The target was nitrogen regulatory protein PII from Cyanobacteriota.

Target sequence: MKRIDLFLSERELNRVCRTITAAGAKGYSVMRHVTGMGPSGEISEAMDFSGLGANAHVIVFVEDELLGAVGTALRPLLKRYGGVGFVSSAEPL

Starting minibinder sequence: PMEFTLDDGTLLIAEGVDLDSKEPNVYKISKGFLLIFYPEDGEIILADEEKSYVYDIDTKEITPINN

The two are predicted to dock like this:
């Protein structure tokens, strides 16, 4: 099983979360009003650190066989609207 | 069926796309691509593991998403 972490503008939450669901993910978690500093200029350009509640963190768990479809659906959104995504391994308890 | 000609001449064929949907939908289409329909924006994203494109439903223009 895989864990996907997305860091993006709150303005894009609706599109991203509906895309995750449409790609077949069974659920996701959202943290709003996230503050931080990006690891590079690319993240800083995609994030609004001047506004209250400008950024969000989305967590989604998917089976290994679904990662390809979810990743393929999300990559264009990250390229167009900014944000970053990370994939790690996870085991359910 | 819908047909899309990419900038490299690749022809993509999509069957069963519901353009009357009010929610985004994802379809597996020819040549290992996905089609993602965004009804609120009138846009279709065509993507595989390497490349992605925007198709504007009104103008029928296909533009690569680069970066």
């Amino acid at each position: 099983m895989k864990r996907i972490d997305l860091f993006l503008s709150e303005r894009e939450l609706n599109r991203v979360c509906r895309t995750i669901t449409a790609a077949g993910a069974k659920g996701y978690s959202v943290m709003r009003h996230v503050t931080g500093m990006g690891p590079s200029g690319e993240i800083s350009e995609a994030m609004d650190f001047s506004g209250l509640g400008a950024n969000a963190h989305v967590i989604v768990f998917v089976e290994d066989e679904l990662l390809g479809a979810v990743g393929t659906a999300l990559r264009p959104l990250l390229k167009r609207y900014g944000g970053v995504g990370f994939v790690s391994s996870a085991e359910p308890l | 069926p819908m047909e899309f000609t990419l900038d490299d001449g690749t022809l993509l064929i999509a069957e069963g796309v519901d353009l009357d949907s009010k929610e985004p939908n994802v379809y597996k289409i020819s040549k290992g691509f996905l089609l993602i329909f965004y009804p609120e924006d009138g846009e279709i994203i065509l993507a595989d593991e390497e490349k992605s494109y925007v198709y504007d439903i009104d103008t029928k223009e296909i533009t690569p998403i680069n970066n």

All structures and binding outcomes here were predictions from computed models of the complex, not measurements.

Step 1 changed binder phenylalanine 37 to tyrosine, which made the predicted interaction stronger than that of the starting design. Neither ring at this strand 4 position kept a steady contact with the target, so the contacts did not explain the benefit of the added hydroxyl. The Tyr37 variant became the incumbent, the design on which further changes were made.

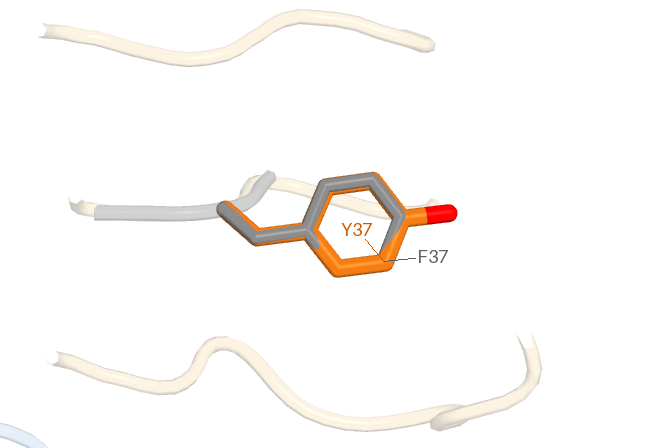
Phenylalanine 37 to tyrosine, with the old side chain in gray and the new one in orange; target residues, blue in close-ups, were too distant to be drawn. Each close-up shows one of several predicted models, with close polar atoms joined by dashes; the text counts only contacts that most of the models share.

Step 2 changed glutamate 43 to aspartate and aspartate 48 to glutamate, and together they appeared to compromise modelled binding severely. Binder Glu43, on strand 5, had formed a salt bridge with target Arg80, while binder Asp48, in a loop, had only grazed target Thr72 and Arg75. The variant could not be placed reliably on the target. Both changes preserved charge, so side-chain length may have mattered, but neither could be blamed individually. The incumbent stayed.

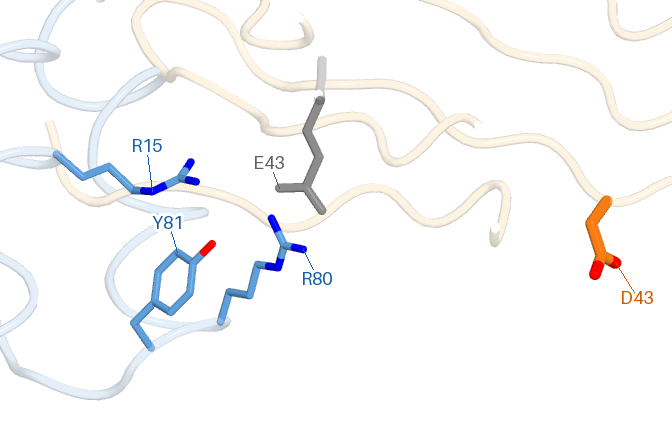
Glutamate 43 to aspartate, overlaid on the earlier design's pose, with target Arg15, Arg80 and Tyr81.

In step 3, with leucine 34 changed to tyrosine, recognition of the target was predicted to continue essentially unaltered. On strand 4, Leu34 had rested against target Ala69 and Thr72. The larger tyrosine kept both and reached target Gly68, but binder Val54 lost its contact with target Arg80. The gain and loss may have offset each other, and Leu34 was kept.

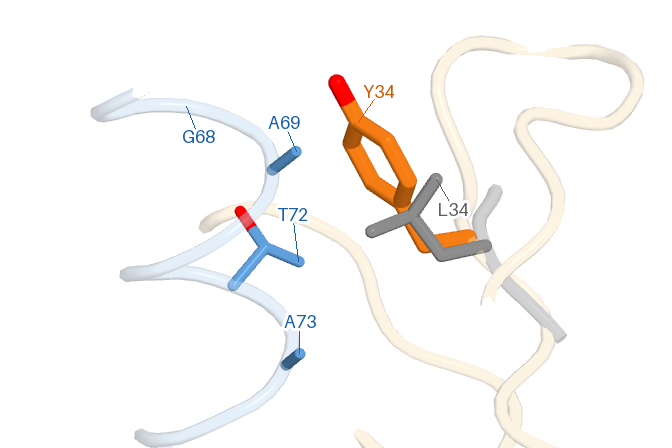
Leucine 34 to tyrosine, with target Gly68, Ala69, Thr72 and Ala73.

Step 4, tyrosine 38 to aspartate, gave a much weaker predicted binder than the incumbent. From strand 4, Tyr38 had lain against target Arg15 and hydrogen-bonded to target Thr19, a helical turn away. With aspartate, no dependable bound arrangement emerged. A negative charge near an arginine was apparently no substitute for the reach and flat surface of the ring, and the change was dropped.

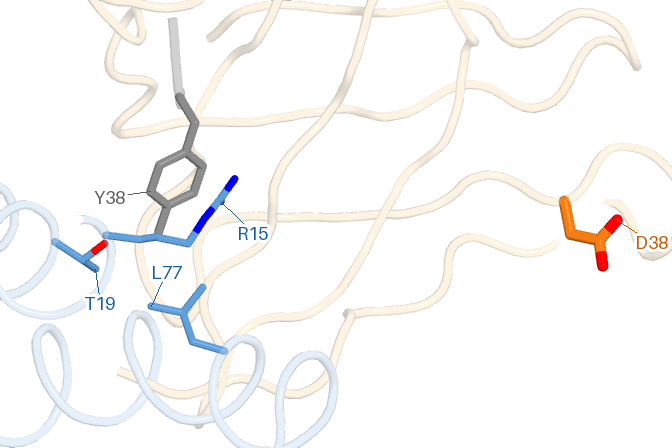
Tyrosine 38 to aspartate, overlaid on the earlier design's pose, with target Arg15, Thr19 and Leu77.

The glutamate 40 to arginine variant of step 5 was predicted to bind far worse. In its loop, Glu40 had made a salt bridge with target Arg18, whereas Arg40 put a positive charge close to target Arg15. Binder Lys22 also lost its backbone hydrogen bond to target Arg18, although binder Glu43 gained a hydrogen bond to target Tyr81. Trading attraction for repulsion probably dominated, and Glu40 stayed.

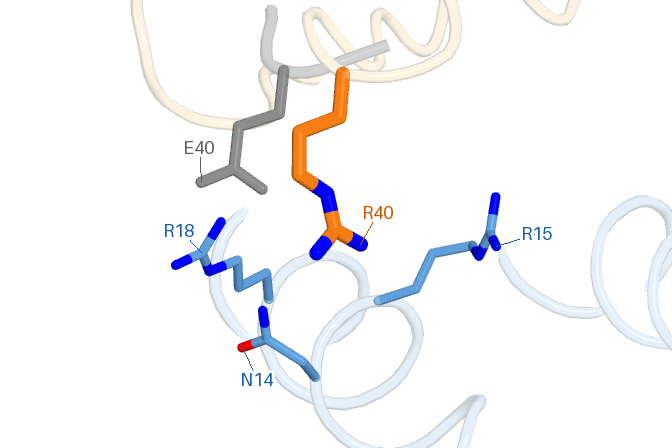
Glutamate 40 to arginine, with target Asn14, Arg15 and Arg18.

Step 6 changed isoleucine 65 to lysine, making the computed interaction much weaker than the incumbent's. This loop isoleucine had leaned on target Lys79 and Arg80, whose long side chains offer hydrocarbon surface beneath their charged tips. The variant's position on the target was uncertain. Lysine plausibly replaced a nonpolar contact with repulsion, and it was not kept.

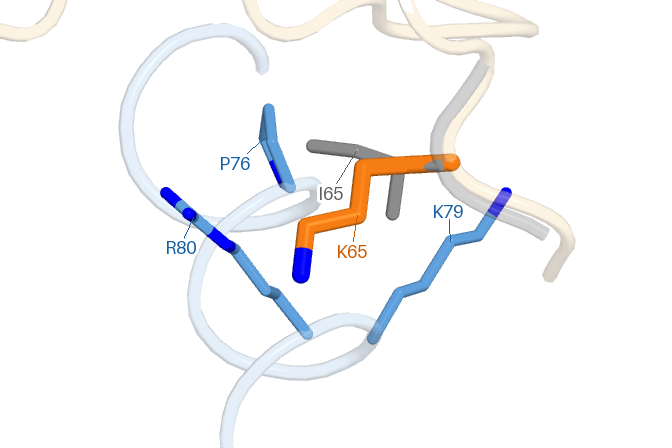
Isoleucine 65 to lysine, overlaid on the earlier design's pose, with target Pro76, Lys79 and Arg80.

Step 7 combined lysine 22 to aspartate with isoleucine 36 to tryptophan, and the pair appeared to undermine predicted binding badly. The loop backbone at binder Lys22 had hydrogen-bonded to target Arg18, and binder Ile36, on strand 4, had sat against target Ala73. No trustworthy complex was obtained for the variant, and this step alone could not separate the two changes. Both were discarded.

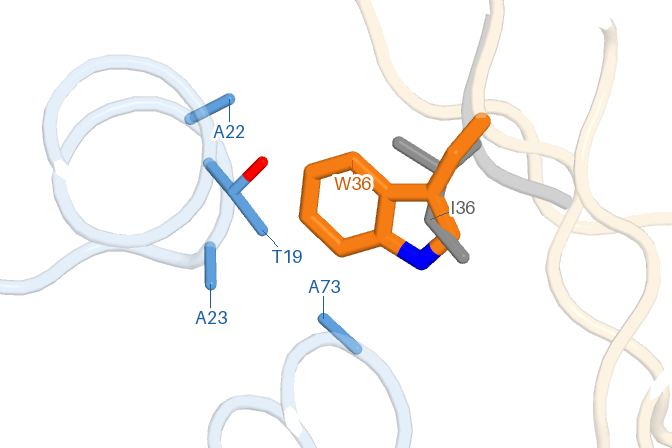
Isoleucine 36 to tryptophan, with target Thr19, Ala22, Ala23 and Ala73.

In step 8, with valine 26 changed to phenylalanine, recognition was predicted to deteriorate sharply. Both side chains met target Ala22 and Ala23 from strand 3, so the contacts alone did not account for the loss. Alanines let a partner approach a helix closely, and a bulky ring may have hindered that fit. Val26 remained.

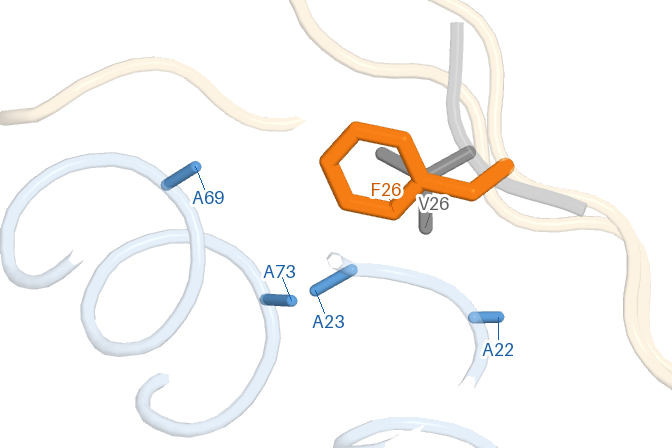
Valine 26 to phenylalanine, with target Ala22, Ala23, Ala69 and Ala73.

Step 9, isoleucine 36 to tryptophan on its own, produced a far weaker modelled binder than the incumbent. Where isoleucine had fitted against target Ala73, tryptophan left the binder without a reliable placement, perhaps because the indole was too large. This change was therefore enough to cause a loss like that in step 7, while the effect of binder Asp22 remained unknown. Ile36 was retained.

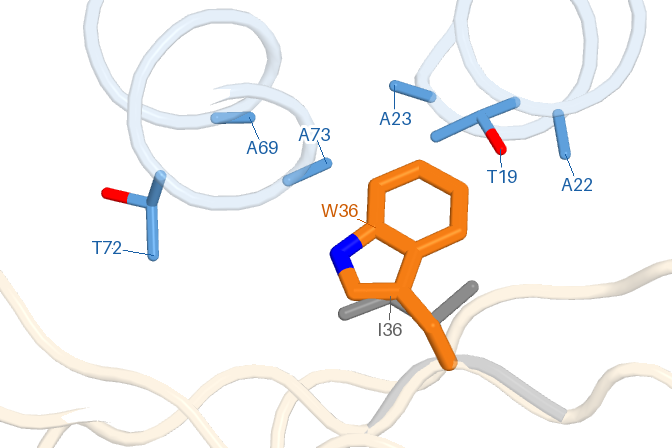
Isoleucine 36 to tryptophan, overlaid on the earlier design's pose, with target Thr19, Ala22, Ala23, Ala69, Thr72 and Ala73.

The step 10 variant, carrying asparagine 25 to serine and aspartate 56 to serine, was predicted to bind better. Position 25, on strand 3, only brushed target Ala22 before and after, and position 56, on strand 6, had no lasting target contact in either form. The contacts offered no explanation, and neither change could be credited alone. Both serines joined Tyr37 in the new incumbent.

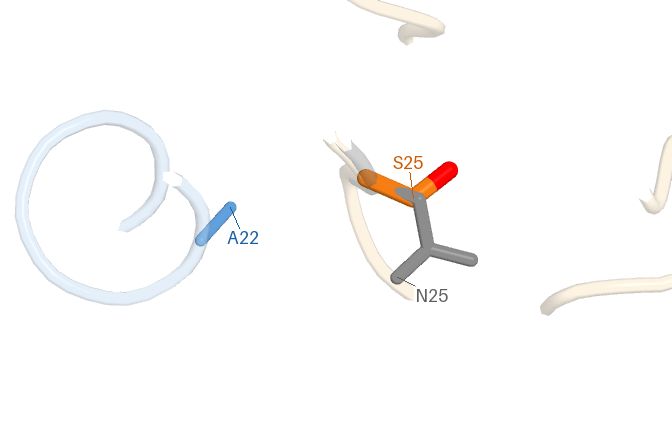
Asparagine 25 to serine, with target Ala22.

Step 11 changed leucine 34 to phenylalanine, which weakened the predicted interaction relative to the incumbent. Like tyrosine earlier, phenylalanine added target Gly68 to the existing contacts with Ala69 and Thr72. Tyrosine had been neutral, albeit in an earlier incumbent, so neither ring size nor these contacts explained the difference. Touching more residues had helped in neither case, and Leu34 stayed.

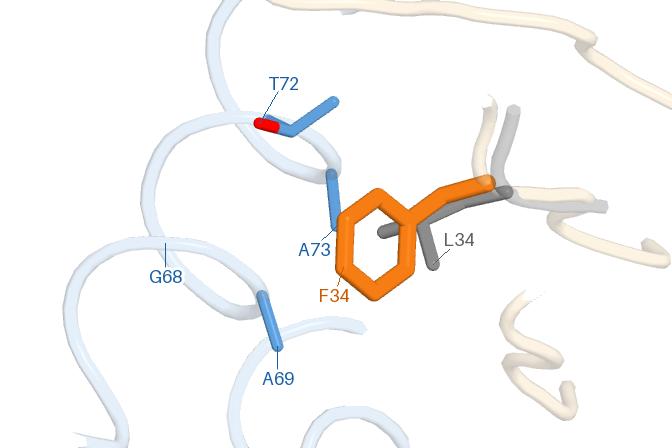
Leucine 34 to phenylalanine, with target Gly68, Ala69, Thr72 and Ala73.

In step 12, tyrosine 38 to asparagine appeared to impair computed binding greatly. Asn38 still touched target Arg15 and hydrogen-bonded to it and to target Tyr81, but the bond to target Thr19 was gone. Binder Val26 traded target Ala23 for Thr19, and binder Leu34 traded target Ala69 for Ala73. Binder Glu43 gained a hydrogen bond to target Tyr81, while binder Glu40 lost its salt bridge to target Arg18. Together with step 4, this suggested that the long aromatic side chain helped seat the whole binder. Tyr38 was kept.

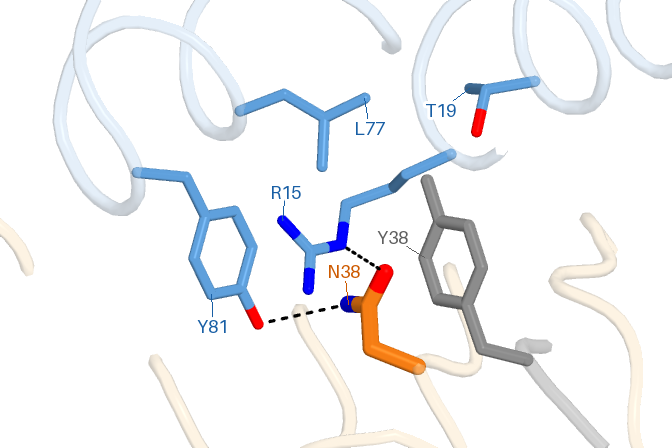
Tyrosine 38 to asparagine, with target Arg15, Thr19, Leu77 and Tyr81.

In step 13, isoleucine 36 to tryptophan was made in the incumbent carrying both serines, and recognition was predicted to decline steeply. This time the complex could be modelled, with the indole touching target Thr19, Ala22 and Ala23 as well as Ala73. Binder Tyr38 reached target Leu77, and binder Glu43 hydrogen-bonded to target Tyr81. However, binder Val26, Leu34 and Glu40 lost target Ala23, Ala69 and Arg18, respectively, just as in step 12. The bulky ring seemed to gain contacts by displacing its neighbours, and it was again discarded.

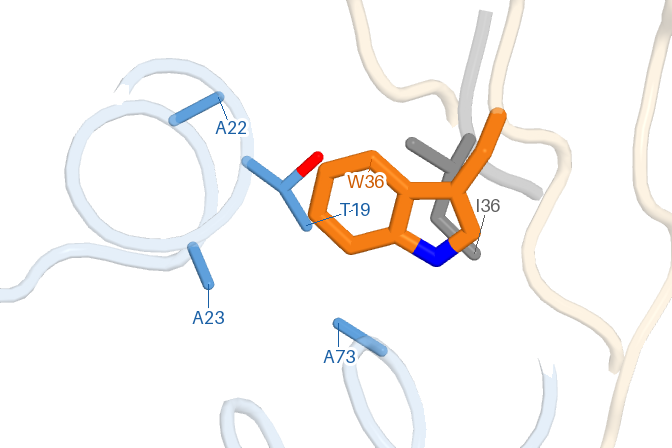
Isoleucine 36 to tryptophan, beside target Thr19, Ala22, Ala23 and Ala73.

The proline 24 to valine variant of step 14 was predicted to bind better. In its loop, Pro24 had touched only target Arg18, whereas valine also reached target Ala22. Binder Glu23 lost its salt bridge to Arg18, so that pairing seemed dispensable. Broader nonpolar contact, or a backbone freed from the proline ring, may have outweighed the loss. Val24 entered the incumbent.

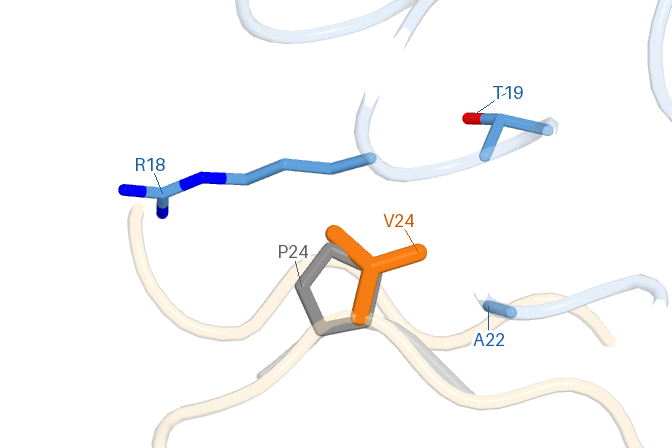
Proline 24 to valine, with target Arg18, Thr19 and Ala22.

Step 15 changed asparagine 67 to threonine, leaving the predicted interaction about as strong as the incumbent's. At the binder's C-terminus, Asn67 had rested on target Lys79, while threonine held no steady contact. That peripheral contact probably contributed little, and the incumbent kept Asn67.

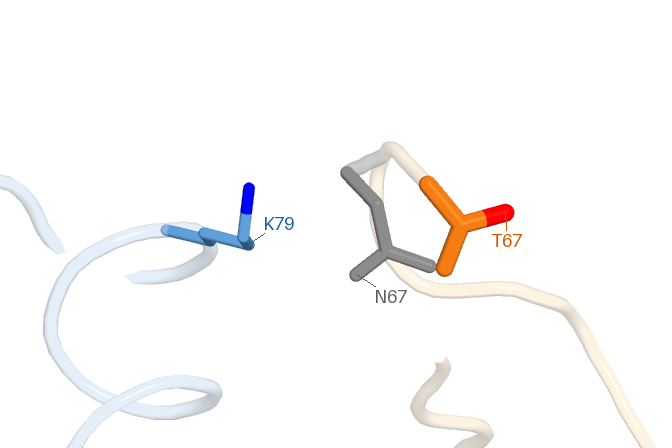
Asparagine 67 to threonine, with target Lys79.

In step 16, valine 24 to threonine appeared neutral for modelled binding. Threonine preserved the contacts with target Arg18 and Ala22, and binder Glu43 gained a salt bridge to target Arg15 without evident net benefit. Valine and threonine share a branched shape, which may have mattered more here than polarity. Val24 stayed.

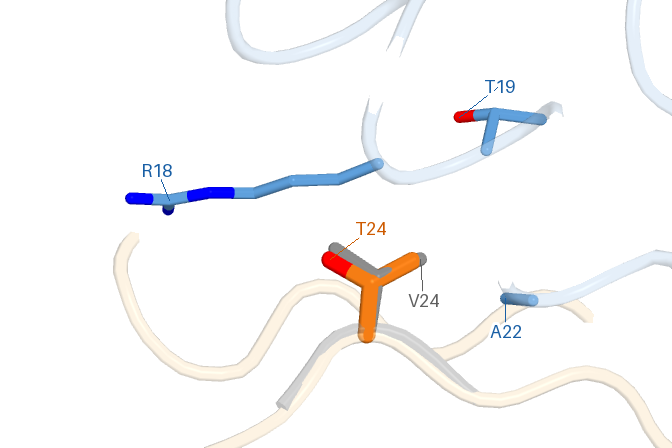
Valine 24 to threonine, with target Arg18, Thr19 and Ala22.

In step 17, with valine 54 changed to isoleucine, recognition was expected to remain much the same. Both residues lay against target Arg80 from strand 6, and the extra carbon found no new partner. Val54 was retained.

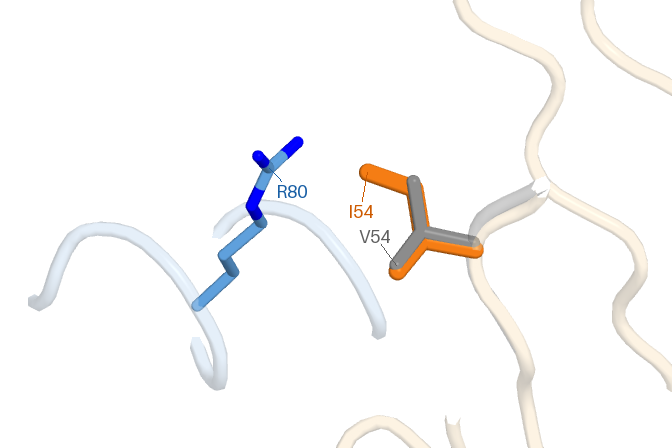
Valine 54 to isoleucine, with target Arg80.

The best design overall was the incumbent from step 14, which carried proline 24 to valine, asparagine 25 to serine, phenylalanine 37 to tyrosine and aspartate 56 to serine. It was predicted to bind far better than the start, and its interface was modelled with confidence.

Final sequence: PMEFTLDDGTLLIAEGVDLDSKEVSVYKISKGFLLIYYPEDGEIILADEEKSYVYSIDTKEITPINN

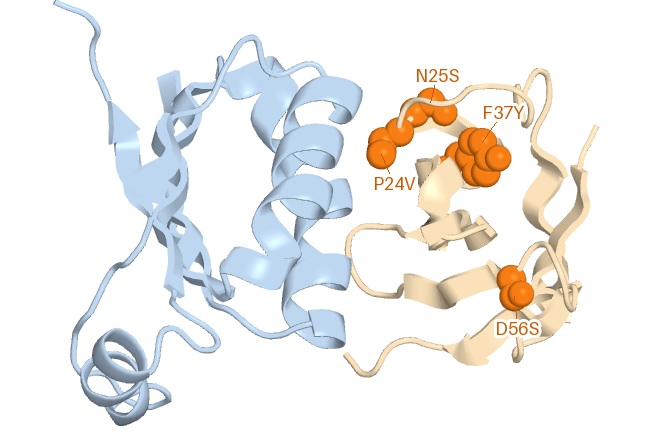
The whole final complex, with the target in pale blue, the binder in pale orange and the side chains that differ from the start as orange spheres.

Taken together, the predictions favored compact aliphatic side chains against the alanine-rich faces of the target's helices: binder Val26 on target Ala22 and Ala23, Ile36 on target Ala73, and Leu34 on target Ala69 and Thr72. They favored tyrosine at binder position 38, spanning target Arg15 and Thr19, and a small branched residue, valine or threonine, at 24 against target Arg18 and Ala22. Nonpolar side chains also suited the target's Lys79 and Arg80, with binder Ile65 meeting both and valine or isoleucine at 54 meeting Arg80.

Around these contacts, the favored design paired binder Glu40, Asp41 and Glu43 with target Arg18, Arg15 and Arg80, respectively, although only Glu40 was changed in isolation. Binder Ile45 and Ser52 covered target Pro76 and were never varied. Binder Tyr37 and the pair of Ser25 and Ser56 were favored for reasons the contacts did not reveal.

The predictions disfavored positive charge at binder positions 40 and 65, large rings at 26 and 36, short polar residues at 38, the combination of Asp43 and Glu48, and, less severely, phenylalanine at 34. Preserving the close fit and the charge pairing generally counted for more than touching additional target residues.